The target is a transcriptional regulator of the PadR family.

Target sequence: MQDKILRRLFLGFIQIHILHHAKEEPFYGSWMMQELEHHGYEISAGTLYPILHNMEKNGLLTVENQVEDGKMKKYYSITKEGCLVLNEAKIKIRQLIDELL

Starting antibody Fv, numbered sequentially along each chain: VH: QVQLQQSGPRLVRPSQTLSLTCAISGDSISNIFDFWSWIRQSPSRGLEWLGRTRYEAGWLNDYAVSVKSRITVNPDTSRNQFTLQLNSVTPEDTALYYCARYIVVADSGNEPREEYWGQGTLVTVSS VL: QSALTQPASVSGSPGQSITISCTGTSSDVINRNLVNWYQQHPDKAPKVLLYEISKRASGVSSRFSGSKSGNTASLTISGLQAEDQADYHCSSFASNNRYVFGGGTKLTVL

Computed backbone of the complex, before any changes:
């Protein structure tokens, strides 16, 4: 199996997971690292933060820089477009579940 | 203008089910940008969040741990309303009950997040 | 028992500044910058003043400001006015998609 293909699929799942949590409440990237690890994803900061940056660049998230404990941290919120993409993605996931399970 | 109008009985007997309705005007309950919540207030506990419902490719609910075994929040899209059902009530459930709308995302990037609250319903649980 | 602690009451004279504290009993309650502040006049529903520590809700006067230090969020009201006499509540997001409220603070304008 091509590691590249499976990696792309899992990165897609992670982005949907990020949108879900961003809609629930805004978050710092460090919190998302812990949340993804709790759900069994093995993702490094070097992988996660570029994903978050791309999602912000594509208009799915907005970011606000904040200082906490002397460190600059990014605080992510979902956009209207992010909500629409999340909703559409979940519709497709439900359809896939109905077909396969 | 978005408004939340509450209705329901003001007296409920112990062991019965408390049932309240929150009707929405000015927006759809099924829009994907909102959370719909129930909160109560009493002198002994202050404000207490009870639970919420939201639409996201189907209805999703979250409930406070303290009431999770007894609470149901039901959306009704045809009447544009949502209900609180709290089973097996005791006098400790006597409180002023509020419904609320939380707007998850504003129309523009710098808009403040908004909350709208119903008028409140004082429910007494007594024999 | 609330995960957020507020003083029961505070008082001030017109024109003064006052501060109401909201301290988490656990670091998880405050550390996500998800603290809201509400004003509640007698016989009225709470009205959101601040969200996410320091952001003002629509139509809220700049006399209301918020900050955070460690595990304590603070609401500051400058230029105190008679109509500021009310109950003030903080809230925060807690684990498992729950919200918690502080016990509330009664502000008396002398």
């Amino acid at each position: 199996m091509q590691d590249k293909i499976l990696r792309r699929l899992f990165l897609g799942f992670i982005q949907i997971h990020i949108l879900h949590h961003a809609k629930e409440e805004p978050f710092y990237g460090s919190w998302m690292m812990q949340e993804l690890e709790h759900h069994g994803y093995e993702i490094s900061a070097g992988t996660l933060y570029p994903i978050l940056h791309n999602m912000e660049k594509n208009g799915l998230l907005t970011v606000e820089n904040q200082v906490e404990d002397g460190k600059m941290k990014k605080y992510y919120s979902i956009t209207k477009e992010g909500c629409l993409v999340l909703n559409e993605a979940k519709i497709k996931i439900r359809q896939l579940i109905d077909e396969l399970l | 203008q978005v408004q939340l109008q509450q209705s329901g009985p003001r007296l409920v007997r112990p062991s019965q089910t408390l049932s309240l309705t929150c009707a929405i005007s000015g927006d759809s309950i099924s829009n994907i940008f909102d959370f719909w919540s129930w909160i109560r207030q009493s002198p002994s506990r202050g404000l207490e969040w009870l639970g919420r419902t939201r639409y996201e490719a189907g209805w999703l609910n979250d409930y406070a741990v303290s009431v999770k075994s007894r609470i149901t929040v039901n959306p009704d899209t045809s009447r544009n309303q949502f209900t609180l059902q709290l089973n097996s009530v005791t006098p400790e459930d006597t409180a002023l009950y509020y419904c609320a709308r939380y707007i998850v995302v504003a129309d523009s990037g710098n808009e403040p997040r908004e909350e709208y609250w119903g008028q409140g319903t004082l429910v007494t649980v007594s024999s | 028992q609330s995960a957020l602690t507020q003083p029961a009451s505070v008082s001030g004279s017109p024109g003064q500044s006052i501060t109401i504290s909201c301290t988490g009993t656990s670091s998880d309650v405050i550390n996500r910058n998800l603290v809201n502040w509400y004003q509640q006049h007698p016989d009225k529903a709470p009205k959101v003043l601040l969200y996410e520590i320091s952001k003002r809700a629509s139509g809220v006067s700049s006399r209301f400001s918020g900050s955070k230090s460690g595990n304590t969020a603070s609401l500051t009201i400058s230029g105190l006015q008679a109509e500021d006499q009310a109950d003030y509540h903080c809230s925060s997001f807690a684990s498992n998609n729950r919200y918690v409220f502080g016990g509330g603070t009664k502000l008396t304008v002398l």

All structures and binding outcomes here are computed predictions, and none is measured.

Heavy R54Y is predicted to bind far more weakly than the starting design. Heavy Arg54, in CDR-H2, forms a salt bridge with target Glu24. Tyrosine has no positive charge to offer that carboxylate, which may matter in this background, but the mutant cannot be placed reliably on the target. The starting sequence remains the working design.

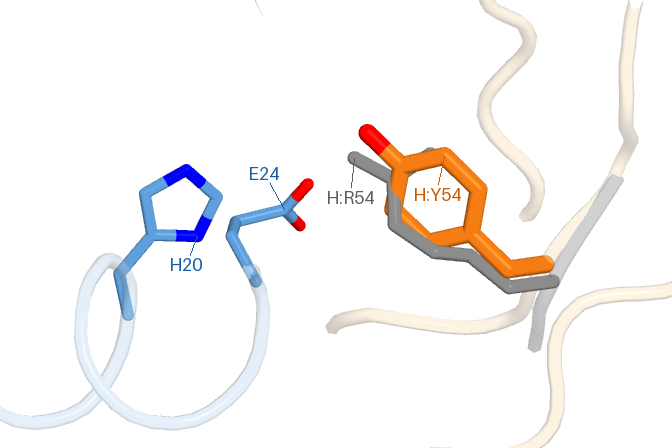
Heavy R54Y is overlaid on the working design's pose, with the old side chain gray, the new one orange, and target His20 and Glu24 blue. Throughout, dashed lines are the polar contacts of just the one model drawn; the text counts only contacts that most of the models share.

Light L34H gives a predicted gain and becomes the working design. In CDR-L1, leucine lies against target Glu25 and Pro26, whereas histidine lies against Pro26 and Tyr75. Its flat, polar ring plausibly suits these ring-shaped neighbours. Light Asn33 gives up its packing against target Tyr75, while light Arg32, Glu52 and Ser69 gain hydrogen bonds to target Gln34, Gln66 and Asp69, respectively.

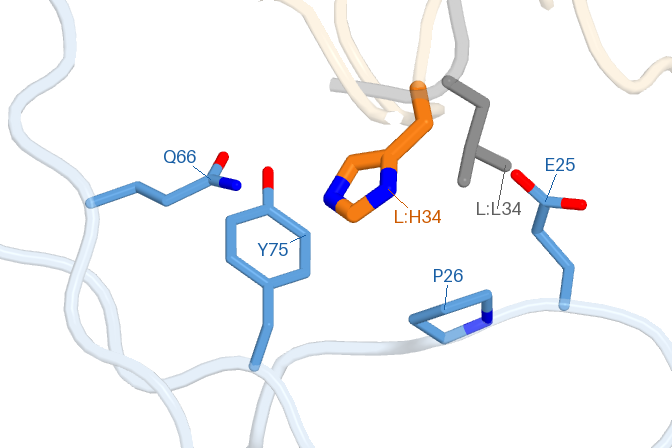
Light L34H is shown with target Glu25, Pro26, Gln66 and Tyr75.

Heavy E56F + light E52R brings a large predicted loss and is dropped. Heavy Glu56, in CDR-H2, pairs with target Lys23 and Lys90, which phenylalanine cannot do by charge. Light Glu52, in CDR-L2, sits near the like charge of target Glu64, where arginine might seem helpful. With no dependable model of the mutant, loss of the lysine bridges is a reasonable explanation, though neither edit is isolated.

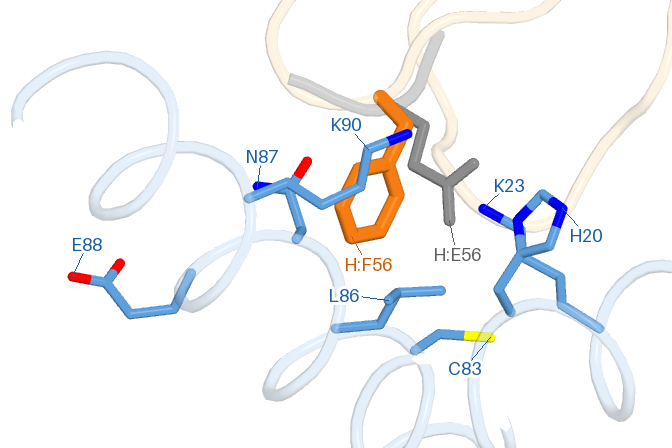
Heavy E56F is overlaid on the working design's pose near target Lys23, Leu86, Asn87 and Lys90.

Heavy R54Y, now tried alongside light His34, is again predicted to bind far more weakly and is not kept. The arginine still bridges to target Glu24 in the working design, and its replacement leaves the binding arrangement uncertain. The light-chain change apparently does not make that bridge dispensable.

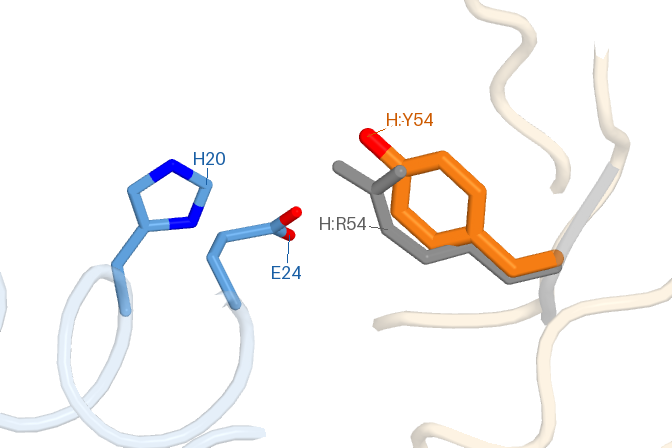
Heavy R54Y is superimposed on the working design's pose beside target His20 and Glu24.

Heavy F33D produces a large predicted loss and is discarded. This CDR-H1 phenylalanine rests against target Lys80 and Cys83 on a helix. Although aspartate could in principle pair with lysine, no convincing complex emerges. The site probably favors a broad nonpolar surface against the cysteine and the lysine's hydrocarbon stem.

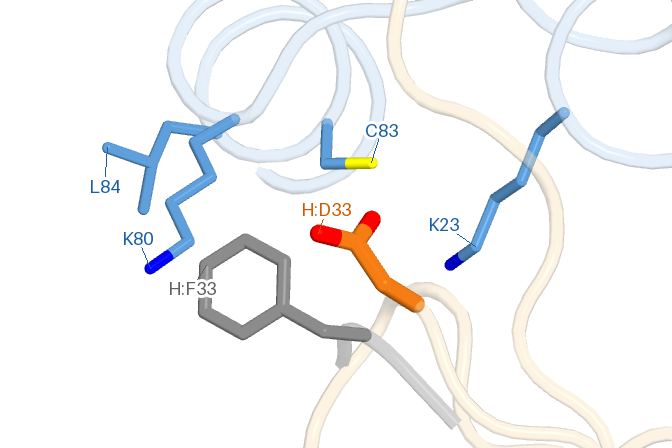
Heavy F33D is overlaid on the working design's pose among target Lys23, Lys80, Cys83 and Leu84.

Heavy Y102K + S108Y is predicted to bind more tightly, and both edits pass into the working design. Neither original CDR-H3 residue contacts the target consistently. Heavy Lys102 now forms a salt bridge with target Glu25, heavy Tyr108 grazes target Lys80, and heavy Asp107 settles against target Thr79. A like-charge approach between heavy Asp62 and target Glu24 disappears, as does the hydrogen bond between light Glu52 and target Gln66. The new bridge is an attractive explanation, but the gain belongs to the pair.

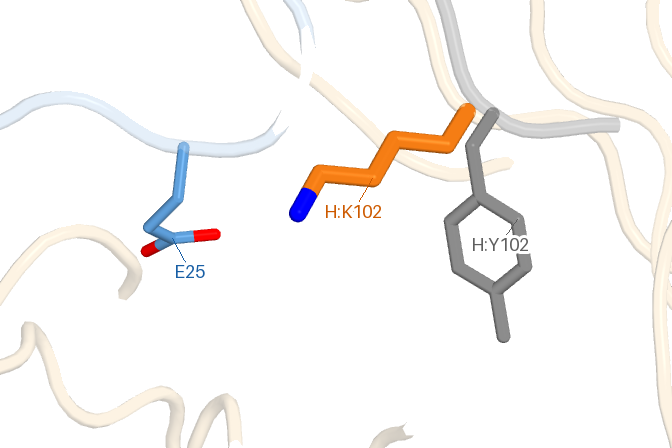
Heavy Y102K is shown with target Glu25.

Heavy F35Y + V105A leaves predicted binding about the same, so the working design stands. At heavy position 35 in CDR-H1, tyrosine keeps phenylalanine's contact with target Lys23 but loses Glu24. In CDR-H3, the smaller alanine keeps target Lys80 but loses Thr79. The bridge from heavy Arg54 to target Glu24 also goes. These thinner contacts do not explain the unchanged outcome.

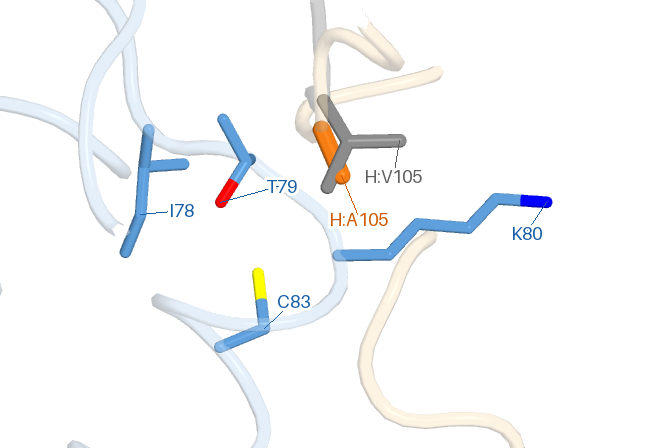
Heavy V105A is shown with target Ile78, Thr79, Lys80 and Cys83.

Light N33G makes little predicted difference and is not adopted. In the working design this CDR-L1 asparagine only brushes target Trp31, and glycine makes no lasting contact. Light Asn31 picks up a backbone hydrogen bond to target Tyr28. There seems to be little to lose by removing so peripheral a side chain.

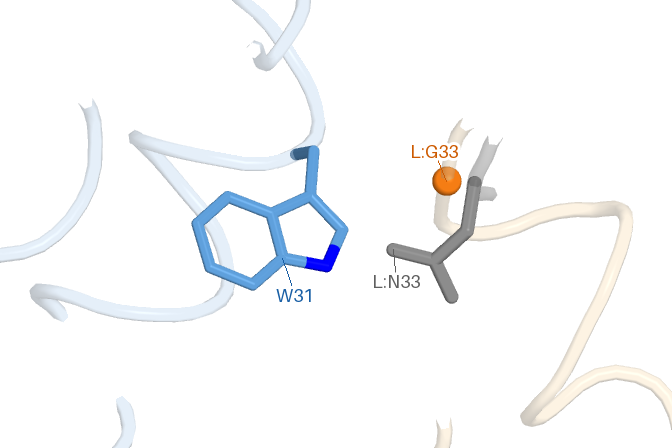
Light N33G is shown with target Trp31.

For heavy E56Q + light H34L, the predicted loss is large, and neither edit is kept. Glutamine preserves the approximate shape of heavy Glu56 but lacks the charge that pairs with target Lys23 and Lys90. The light edit removes the histidine lying against target Pro26 and Tyr75, undoing an earlier gain. Both may contribute, and the mutant's placement is too uncertain to say more.

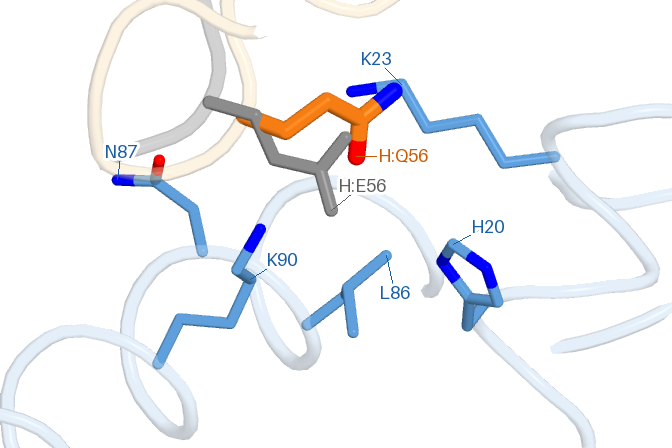
Heavy E56Q is overlaid on the working design's pose near target Lys23, Leu86 and Lys90.

Heavy V105R is predicted to bind much more weakly and is set aside. The CDR-H3 valine fits against target Thr79 and Lys80, while the arginine mutant has no reliable bound structure. Since alanine is tolerated here as part of a double mutant, the likely difficulty is a long, positive side chain beside the target lysine.

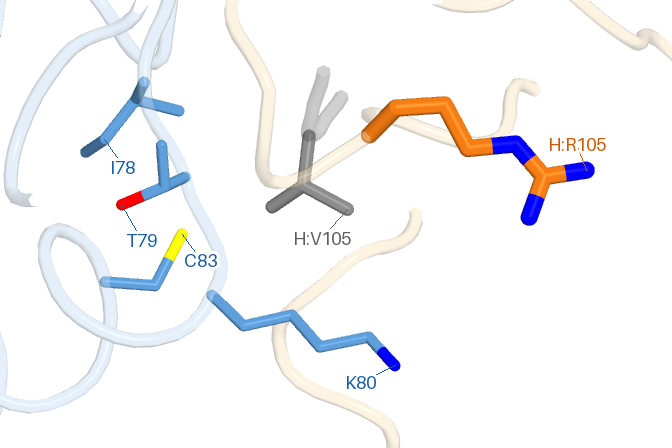
Heavy V105R is superimposed on the working design's pose beside target Ile78, Thr79, Lys80 and Cys83.

Heavy Y55R gives a predicted loss and is not carried forward. At this CDR-H2 position, tyrosine and arginine alike only skim target Lys23, so direct contacts do not account for the result. Added positive charge or altered support for the loop could be responsible.

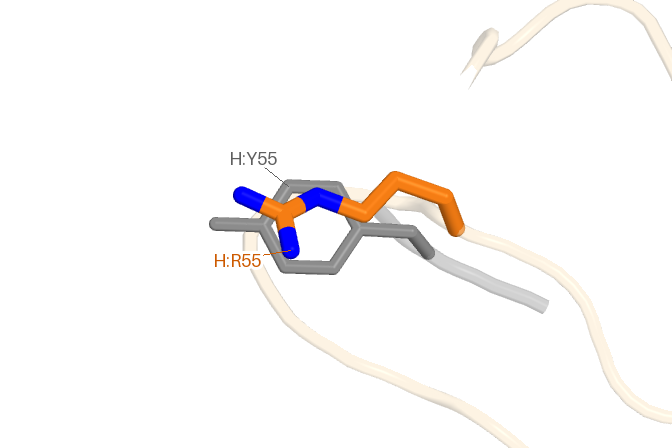
Heavy Y55R is shown with no target residue near enough to draw.

Heavy A106Q + light R32L is predicted to bind more weakly, leaving the working design unchanged. Heavy Ala106, in CDR-H3, nestles against target Thr62 and shares a backbone-to-backbone hydrogen bond with target Ile78. Glutamine loses both, perhaps because its bulk prevents close approach. In CDR-L1, light Arg32 lies against target Trp31, whereas leucine merely grazes Tyr28. Heavy Asp107 trades its contacts with target Thr79 and the Lys80 backbone for a salt bridge to that lysine, and light Asn33 gains contacts with target Pro26 and Phe27. The loss cannot be assigned to either edit alone.

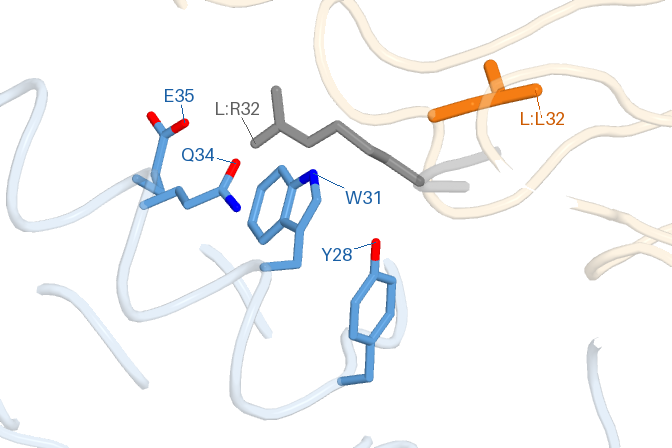
Light R32L is shown with target Tyr28, Trp31, Gln34 and Glu35.

Heavy R54Y, tried with heavy Lys102 and Tyr108 in place, is predicted to bind more tightly and becomes the working design. Tyrosine surrenders the salt bridge to target Glu24 and makes only a glancing contact with Lys23. The gains lie elsewhere: heavy Val105 reaches target Cys83, and light Arg32 adds a backbone hydrogen bond to target Trp31 and packing against Gln34. The CDR-H3 edits are all that distinguish this mutant from the previous R54Y attempt. They may secure the interface enough for it to settle differently without the arginine.

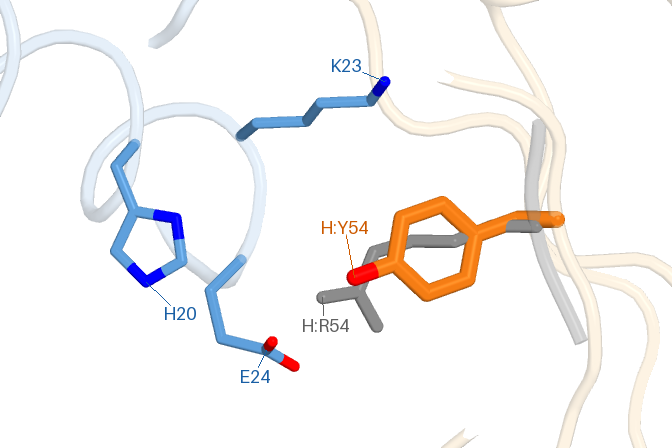
Heavy R54Y is shown with target His20, Lys23 and Glu24.

Light N33G, repeated in this background, again leaves predicted binding essentially unchanged and is not retained. A faint contact with target Trp31 gives way to faint ones with Glu25 and Tyr75. Light Asn31 and Tyr99 gain hydrogen bonds to target Tyr28 and Glu24, respectively, while light Arg32 loses interactions with target Trp31, Gln34 and Glu35. These shifts may roughly cancel.

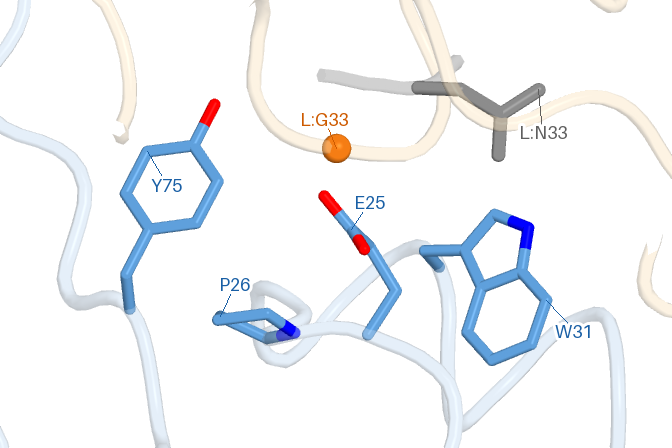
Light N33G is shown with target Glu25, Pro26, Trp31 and Tyr75.

Heavy R52T causes a large predicted loss and is dropped. This CDR-H2 arginine supplies the remaining salt bridge to target Glu24, and no trustworthy complex is modelled without it. Short, neutral threonine presumably offers neither the reach nor the charge required.

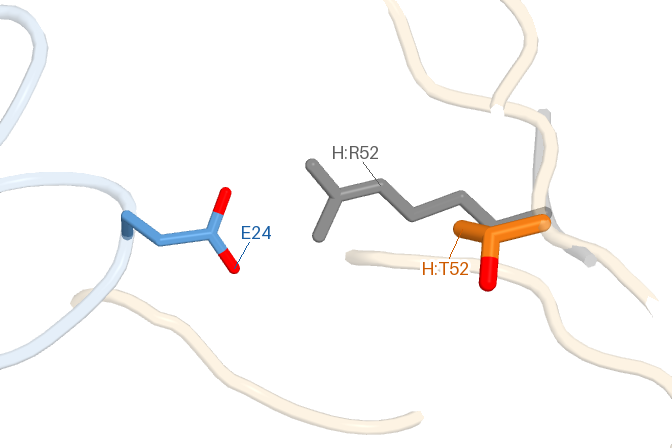
Heavy R52T is overlaid on the working design's pose beside target Glu24.

Heavy Y54V is predicted to bind far more weakly, so tyrosine stays. The mutant has no well-defined placement, and tyrosine's marginal contact with target Lys23 does not explain so large an effect. Arginine and tyrosine both support a modelled complex in this background, suggesting that short, beta-branched valine fails to fill the space or maintain the shape of CDR-H2.

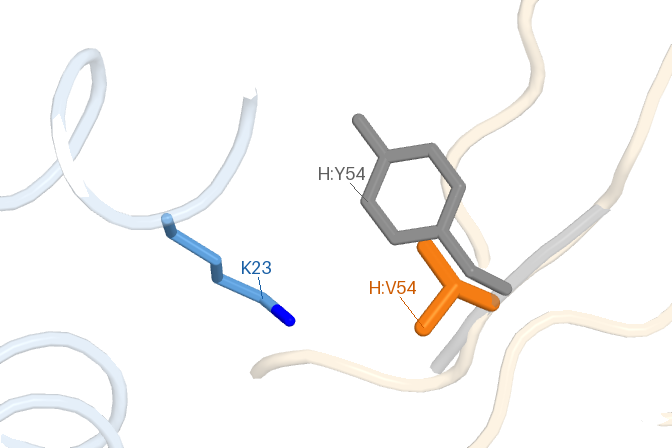
Heavy Y54V is superimposed on the working design's pose beside target Lys23.

The best design overall carries heavy R54Y + Y102K + S108Y and light L34H, and is predicted to bind far more tightly than the start.

Final sequence: VH: QVQLQQSGPRLVRPSQTLSLTCAISGDSISNIFDFWSWIRQSPSRGLEWLGRTYYEAGWLNDYAVSVKSRITVNPDTSRNQFTLQLNSVTPEDTALYYCARKIVVADYGNEPREEYWGQGTLVTVSS VL: QSALTQPASVSGSPGQSITISCTGTSSDVINRNHVNWYQQHPDKAPKVLLYEISKRASGVSSRFSGSKSGNTASLTISGLQAEDQADYHCSSFASNNRYVFGGGTKLTVL

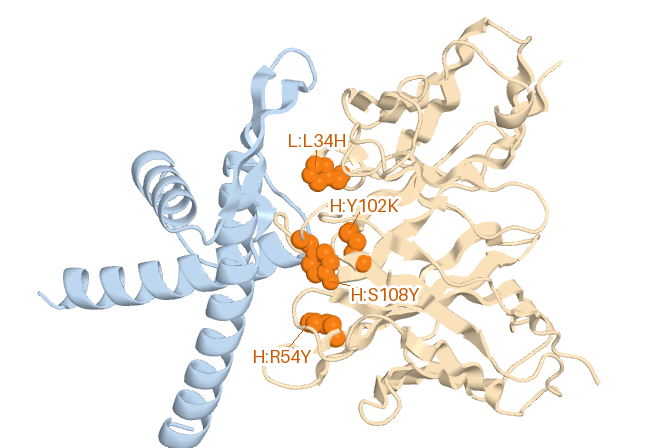
The whole final complex is shown with the target pale blue, the binder pale orange, and side chains that differ from the start as orange spheres.

The predictions favor a binder that matches the target's neighbouring charges: heavy Arg52 for target Glu24, heavy Lys102 for target Glu25, and acidic heavy Glu56 for target Lys23 and Lys90. Around target Lys80 and Cys83 they favor nonpolar packing, from aromatic heavy Phe33 and a compact residue at heavy position 105. Small heavy Ala106 appears to suit backbone pairing with target Ile78. On the light chain, His34 fits target Pro26 and Tyr75, and Arg32 engages target Trp31, Gln34 and Glu35, while the light Asn33 side chain is dispensable. The preferences at heavy positions 56, 102 and 106 and light position 32 rest on paired edits and are less certain.

The predictions disfavor aspartate at heavy position 33, arginine at heavy 55 or 105, threonine at heavy 52 and valine at heavy 54. They favor tyrosine at heavy 54 only once heavy Lys102 and Tyr108 are present, and arginine until then.